The target was excinuclease ABC subunit C from Alphaproteobacteria, possibly a single domain of it, with this sequence: MPYFVYILASRKHGTLYVGVTNDLARRTEQHRSGTATGFTRQHAVHRLVYAEEFDLIDEAIAVEKRLKKWRRSWKIQLIEKANPDWHDLLAP

The starting design was a minibinder of 81 residues: SFGNLSPAQERELVRILRKQIKVAAHILEELAARGLSRAELRAWIEHTLRHFGHFARKSRRLAELVERFRDDARRFAARQR

Co-folded model of the target and the binder:
């Protein structure tokens, strides 16, 4: 079962949220429907702009913890290398 | 643009693209499992290919990876209900 470290954004260069999940579509839907925690609801942080797959939960958790401590500019650089336009990876 | 990458730069972009293709393939599977129609899956695939366009323009190797994802994804969607 794969695990994902992901980044949500409110908009291009907006507020960022880092998380880990084993079900990207369901977890992102929870954030959009408002059933997620208050931080992502309060800041309208719904757009899935980055994700990375890991085979092991311990590896994913370690990466999530490191990303949460990263400078904002480093997170933006990470996003833009793969997704320069900050497209929502789940949008049709 | 096309053909302007050093070998090291191309290797780095190949690594990034392969990771992003894995994520895209997983999302496609999740959307199919949630019951999106063939038309909806195709729409998502075509939108996703547009996002990968910036990779495909940088080198032939990157373009070939995007093309392989395109072909695999379209076949997958065609087999859904």
């Amino acid at each position: 079962m794969p695990y994902f470290v992901y980044i949500l954004a409110s908009r291009k260069h907006g507020t960022l949220y880092v998380g880990v999940t084993n079900d990207l579509a369901r977890r992102t839907e929870q954030h959009r429907s408002g059933t997620a925690t208050g931080f992502t609801r309060q800041h309208a942080v719904h757009r899935l702009v980055y994700a990375e797959e890991f085979d092991l939960i311990d590896e994913a958790i370690a990466v999530e913890k490191r990303l949460k401590k990263w400078r904002r500019s480093w997170k933006i650089q990470l996003i833009e290398k793969a997704n320069p336009d900050w497209h929502d990876l789940l949008a049709p | 643009s096309f053909g302007n990458l050093s070998p090291a730069q191309e290797r780095e972009l190949v690594r990034i693209l392969r990771k992003q293709i894995k994520v895209a393939a997983h999302i496609l599977e999740e959307l199919a499992a949630r019951g999106l129609s063939r038309a909806e899956l195709r729409a998502w695939i075509e939108h996703t290919l547009r996002h990968f366009g910036h990779f495909a323009r940088k080198s032939r190797r990157l373009a070939e990876l995007v093309e392989r994802f395109r072909d695999d994804a379209r076949r997958f969607a065609a087999r859904q209900r």

The site on the target took in strand residues F4 and A51 to E53, the nearby P2, a loop-to-helix stretch from N22 to E29, helical K81 and A82, and the tail from N83 to P92. The binder's first helix ran across the strands toward the target's A25, while its second lay along the tail. All the structures and outcomes that follow were computed, and none was measured in the laboratory. Each variant was built on, and compared with, the best design so far, which we will call the working design.

We begin with H26R and I27L, made together in the binder's first helix. H26 had rested against the target's F4, and I27 against its L24, L89 and L90. The pair was predicted to strengthen binding and became the working design. R26 kept F4, reached P2 and formed a salt bridge with E53, while L27 stayed on L24 and L90. The binder's E12 also paired with the target's K81. A long, positive side chain beside an acidic one was a plausible source of the gain, although this variant could not separate the two substitutions.

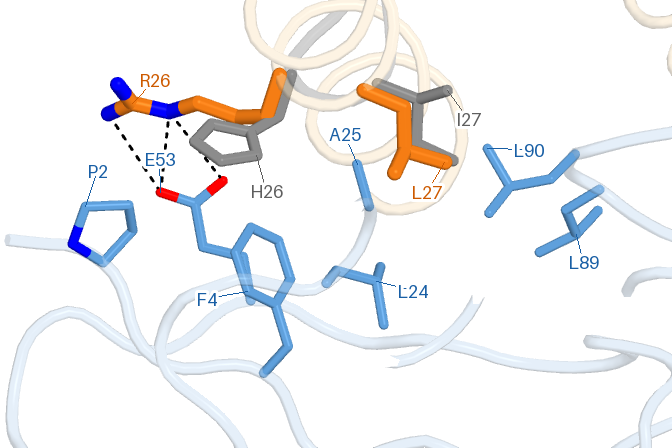
H26R and I27L near the target's F4, L24, E53 and L90, with old side chains in gray, new ones in orange and target residues in blue. Each close-up shows one of several predicted models, with close polar atoms joined by dashes; the text counts only contacts that most of the models share.

E40Q removed a charge from the second helix, at a position with no lasting contact with the target. Predicted binding was essentially unchanged, and the substitution was not kept. Q40 found no partner either, and the loss of the salt bridge between the binder's E12 and the target's K81 seemed to matter little.

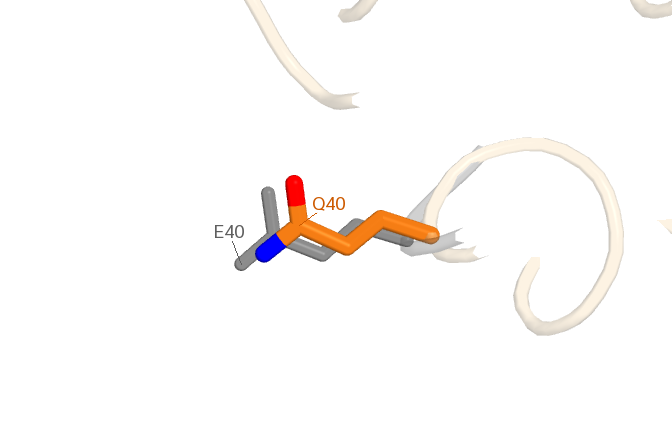
E40Q, with no target residue close enough to be drawn.

Next came K22R with R26F. The binder's K22 had lain against the target's E53, and its R26 had bridged to that same glutamate while touching P2 and F4. This variant was expected to reduce affinity sharply. It could not be placed reliably on the target, so there were no new contacts to read. Phenylalanine cannot form a salt bridge, which may have contributed, but K22R could also have been responsible.

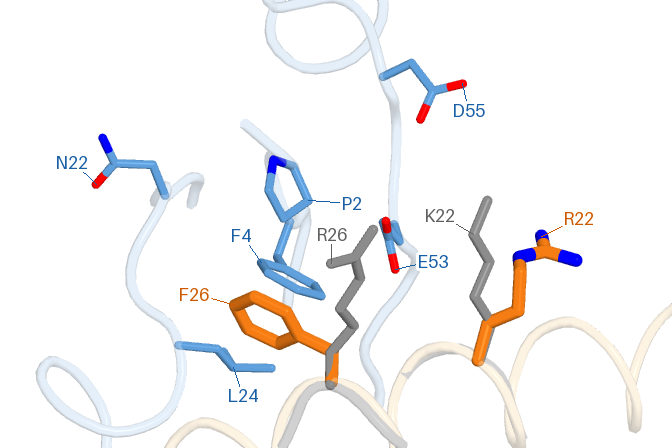
K22R and R26F, laid onto the earlier design's pose, near the target's P2, F4 and E53.

V23M and L27Q changed the middle of the first helix, where V23 had touched the target's F4, A51 and E52, and L27 its L24 and L90. Together they were computed to be highly unfavorable, and the binding arrangement became uncertain. Methionine might have been too long for its space, or a polar glutamine poorly suited to lying among leucines.

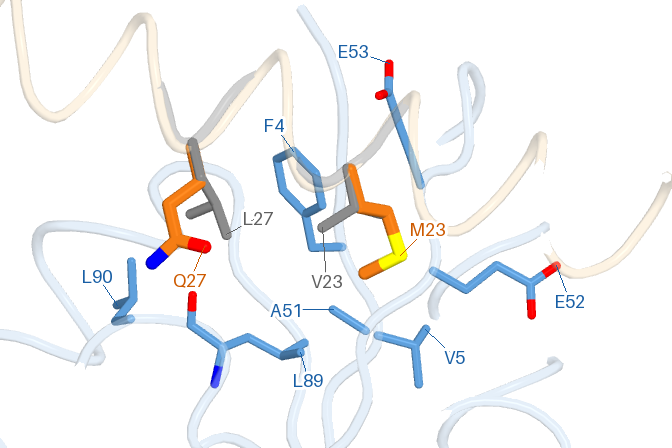
V23M and L27Q, laid onto the earlier design's pose, near the target's F4, A51, E52 and L90.

E30Q swapped an acid for its amide. The binder's E30 had touched the target's A25 and hydrogen-bonded to its backbone, but it also sat near the negatively charged D23. The substitution was predicted to boost binding greatly and was carried forward. Q30 hydrogen-bonded to the backbone of N22, L24 and A25 and settled against D23, while the binder's L31 and R34 closed onto A25. Glutamine has nearly the shape of glutamate, but is neutral and can donate hydrogen bonds as well as accept them. It probably relieved the repulsion and suited the exposed backbone better.

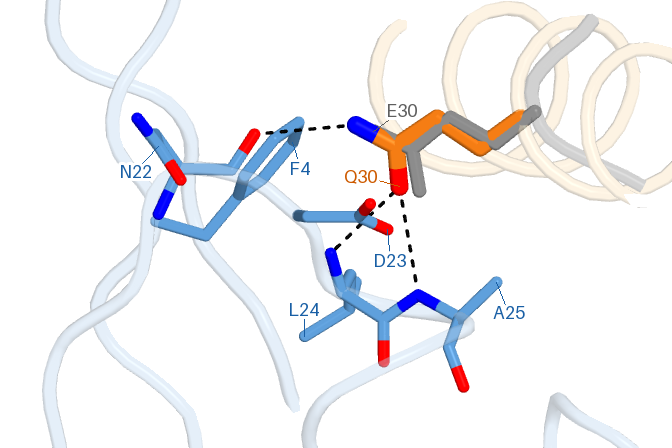
E30Q beside the target's N22, D23, L24 and A25.

In the second helix, F55M replaced a ring that had rested on the target's A82. Binding was predicted to weaken, so phenylalanine stayed. M55 left A82 and only grazed K81, suggesting that a flexible chain covered this small nonpolar surface less well than a broad ring.

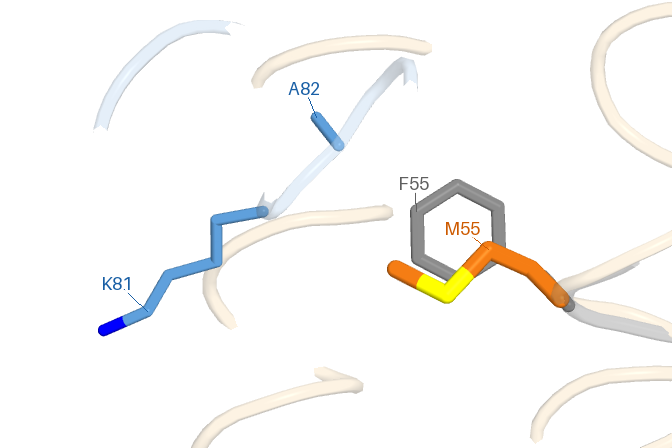
F55M near the target's K81 and A82.

R34Y altered a binder arginine that had stretched along the target's A25, R26 and E29. This was expected to reduce affinity and was set aside. Y34 retained only E29. The stiffer tyrosine perhaps could not follow the target's helix as arginine had, and it offered no positive charge near that glutamate.

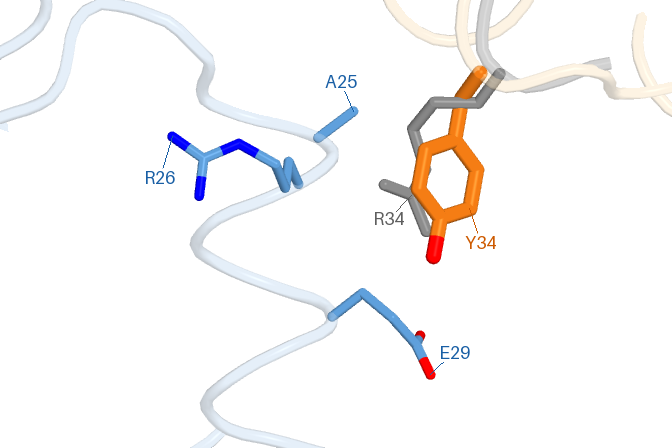
R34Y near the target's A25, R26 and E29.

Q20I brought a branched, nonpolar residue into the first helix, where Q20 had hydrogen-bonded to the backbone of the target's A51 and touched A82. The model predicted a steep drop in binding strength. I20 still met A82, but the hydrogen bond was gone, as was the contact between the binder's H51 and the target's N83. The likely cost was leaving a polar backbone group without its partner.

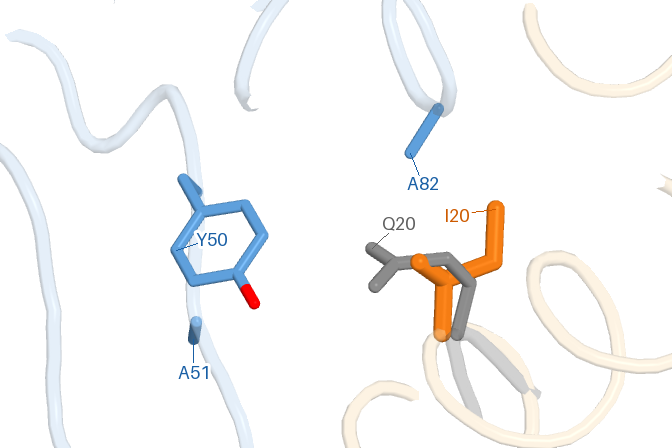
Q20I near the target's Y50, A51 and A82.

L27F enlarged the binder residue that sat against the target's L24, A25 and L90. It was computed to be unfavorable, and leucine remained. F27 touched the same residues, and the binder's K22 even gained a salt bridge with E53, so the contacts did not explain the result. The ring may simply have fitted less comfortably.

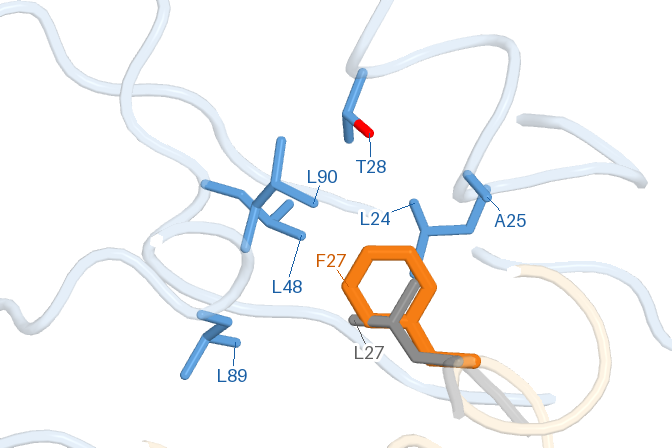
L27F among the target's L24, A25, L89 and L90.

E12Q and R34N lay far apart along the first helix. E12 had only brushed the target's K81, whereas R34 had covered its A25, R26 and E29. The combination was predicted to diminish binding severely, and no dependable complex emerged. A short asparagine could have forfeited arginine's reach, consistent with the tyrosine result, but the effect of E12Q was not isolated.

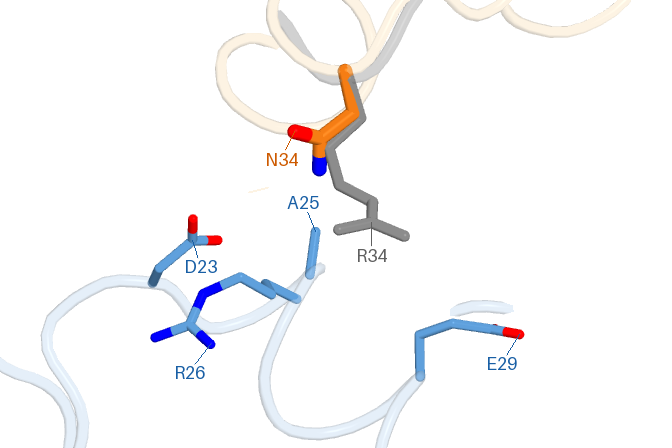
R34N, laid onto the earlier design's pose, near the target's A25, R26 and E29.

H47R and T48A faced the target's tail. The binder's H47 had hydrogen-bonded to H87 and lain against H87, A91 and P92, while T48 had made only glancing contact with H87. Affinity was expected to fall substantially. R47 engaged just P92, through packing and a backbone hydrogen bond, and A48 had no steady partner. The binder's H51 also came away from H87. Losing this hold on the target's histidine seemed the likeliest explanation, whichever substitution caused it.

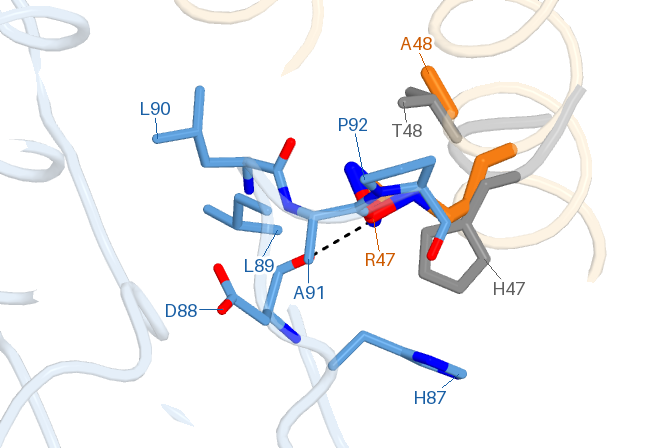
H47R and T48A along the target's tail, from H87 to P92.

V23F put a ring in place of the binder valine that had been sitting on the target's A51 and E52. This was predicted to weaken binding markedly. F23 reached F4, L24, A51 and L89, yet it left E52, and the binder's L31 lost A25. Touching more of the target was no guarantee of a better fit: the bulk may have pushed the helix out of position.

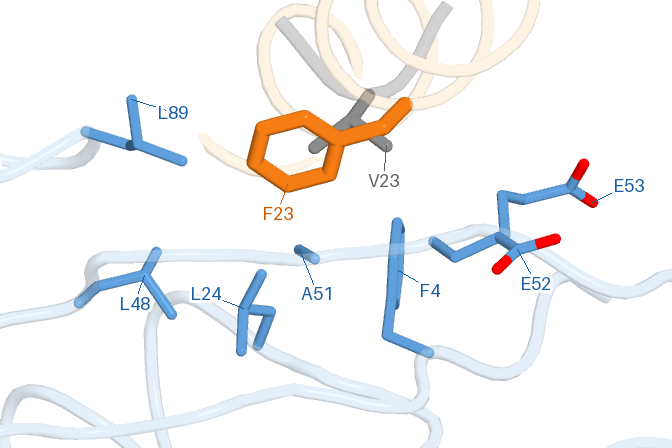
V23F near the target's F4, L24, A51 and L89.

E12F was combined with L27K. The binder's E12 had scarcely met the target's K81, while L27 had nestled against its L24, A25 and L90. The pair was computed to be strongly unfavorable, with no trustworthy placement on the target. Burying a charged lysine among nonpolar residues would be costly, though the phenylalanine's share remained unknown.

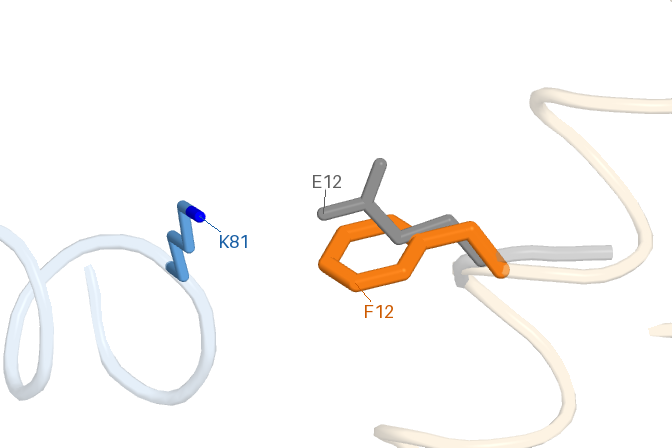
E12F, laid onto the earlier design's pose, near the target's K81.

R26Y changed, on its own, the binder arginine that had touched the target's P2 and F4 and bridged to E53. It was predicted to diminish binding. Y26 kept P2 and F4 but lost the salt bridge, and the binder's Q30 slipped from N22 and D23. New salt bridges, from the binder's K22 to E53 and its R34 to D23, did not make up the difference. Along with the histidine and phenylalanine results, this suggested that position 26 benefited from charge as well as packing.

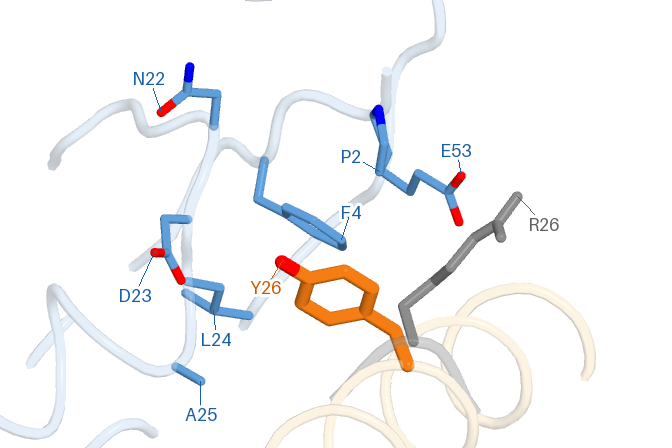
R26Y near the target's P2, F4 and E53.

Q30M replaced the binder glutamine that had touched the target's D23 and bonded to the backbone of N22, L24 and A25. The expected effect was reduced affinity. M30 leaned on F4 and A25 without those hydrogen bonds, and the binder's L31 and R34 lost A25. Methionine is also neutral, so glutamine's advantage probably went beyond removing a charge and included its amide.

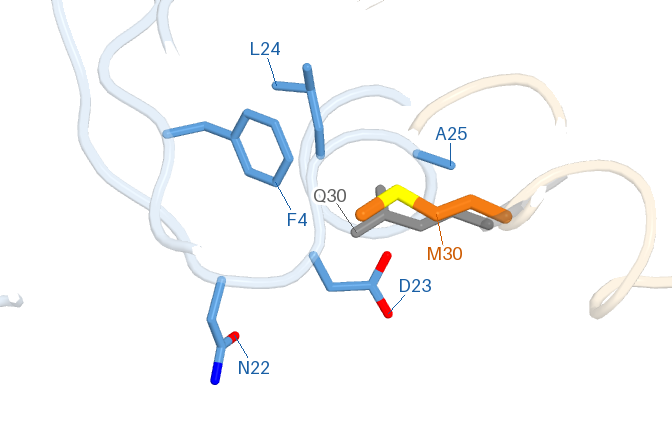
Q30M near the target's F4 and N22 to A25.

Q20M and A43W involved both helices. Q20 had bonded to the backbone of the target's A51 and touched A82, and A43 had barely reached P92. Binding was predicted to be much weaker. W43 did rest on P92 and M20 kept A82, but the bond to A51 disappeared. That echoed the isoleucine variant, although the tryptophan might have carried a cost of its own.

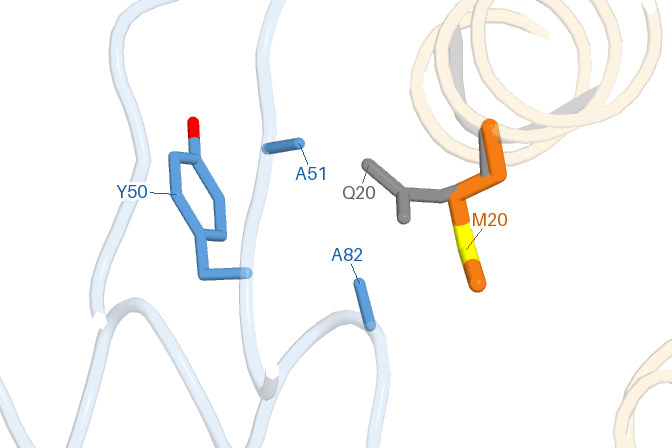
Q20M near the target's Y50, A51 and A82.

Q20Y placed an aromatic side chain with a hydroxyl where the binder's glutamine had met the target's A51 backbone and A82. It was expected to reduce affinity considerably. Y20 lay against Y50 and A82 but made no hydrogen bond to A51. Every replacement here had lost that bond, which pointed to a need for a polar group of the right reach and orientation.

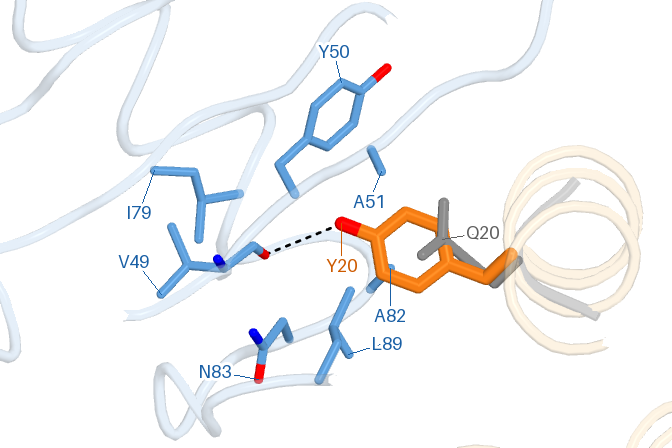
Q20Y near the target's Y50, A51 and A82.

W44Q exchanged a large ring in the second helix for a slimmer amide. W44 had hydrogen-bonded to the backbone of the target's L89 and rested on L90. The substitution was expected to enhance affinity, and it joined the working design. Q44 preserved both interactions and added a hydrogen bond to the backbone of A91, although the binder's H47 lost P92. The tail's exposed backbone apparently had more use for an amide than for aromatic bulk.

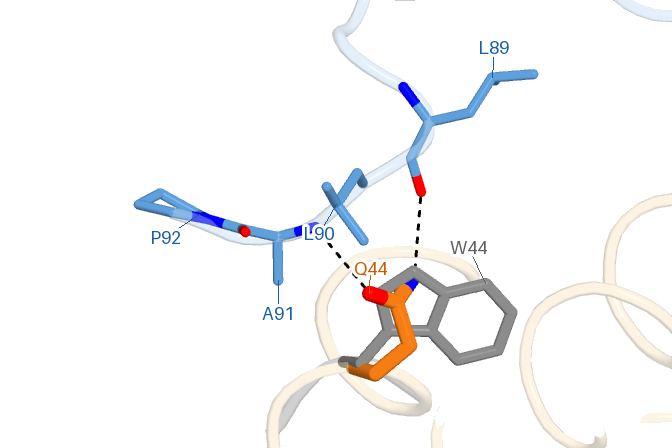
W44Q beside the target's L89, L90, A91 and P92.

L27N and L31V shortened neighboring leucines in the first helix. Both had touched the target's A25 and L90, and L27 had also met L24. The variant was predicted to weaken binding drastically, and its position on the target was unresolved. Thinning this nonpolar cluster while adding a polar group was a reasonable explanation, though neither substitution was tested alone.

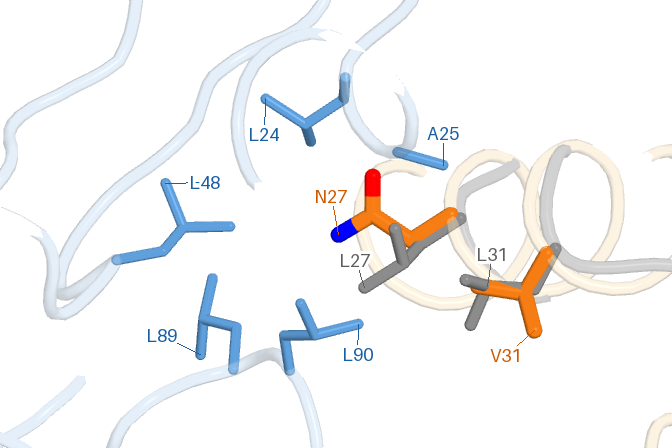
L27N and L31V, laid onto the earlier design's pose, near the target's L24, A25 and L90.

The best design overall carried H26R, I27L, E30Q and W44Q. It had a confidently modelled interface and was predicted to bind far more strongly than the starting design.

Its sequence was: SFGNLSPAQERELVRILRKQIKVAARLLEQLAARGLSRAELRAQIEHTLRHFGHFARKSRRLAELVERFRDDARRFAARQR

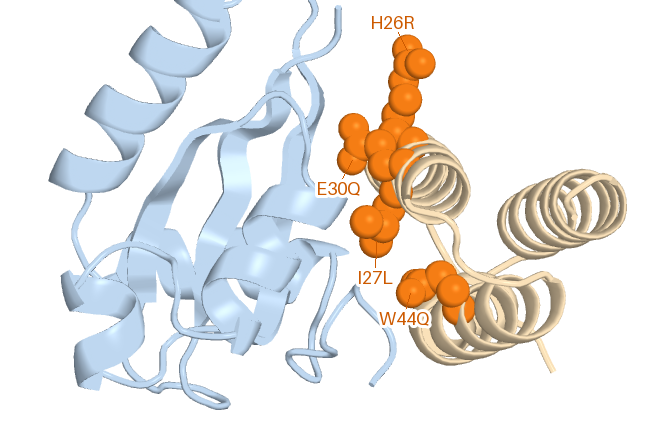
The whole final complex, with the target in pale blue, the binder in pale orange and the side chains that differ from the start as orange spheres.

So what did this target want from a binder? Above all, the predictions favored glutamines facing its exposed backbone: binder position 30 at N22 to A25, position 44 at L89 and A91, and position 20 near A51 and A82. The reason at position 20 was less certain, because its hydrogen bond to A51 was absent from the final model.

Between these, the predictions favored modest nonpolar side chains, with valine at 23 over the target's strand and leucines at 27 and 31 against its A25 and L90. They favored arginine at 26 beside the target's E53, arginine at 34 along its helix, and phenylalanine at 55 on its A82. Keeping H47 and T48 by the target's H87 was also preferred, though these were tested only as a pair.

The things to avoid, by the same predictions, were a negative charge beside the target's D23, rings at binder positions 23, 26, 27 and 34, and nonpolar replacements for the glutamines at 20 and 30. Polar or charged residues at 27 also looked risky, though they always came with a second substitution.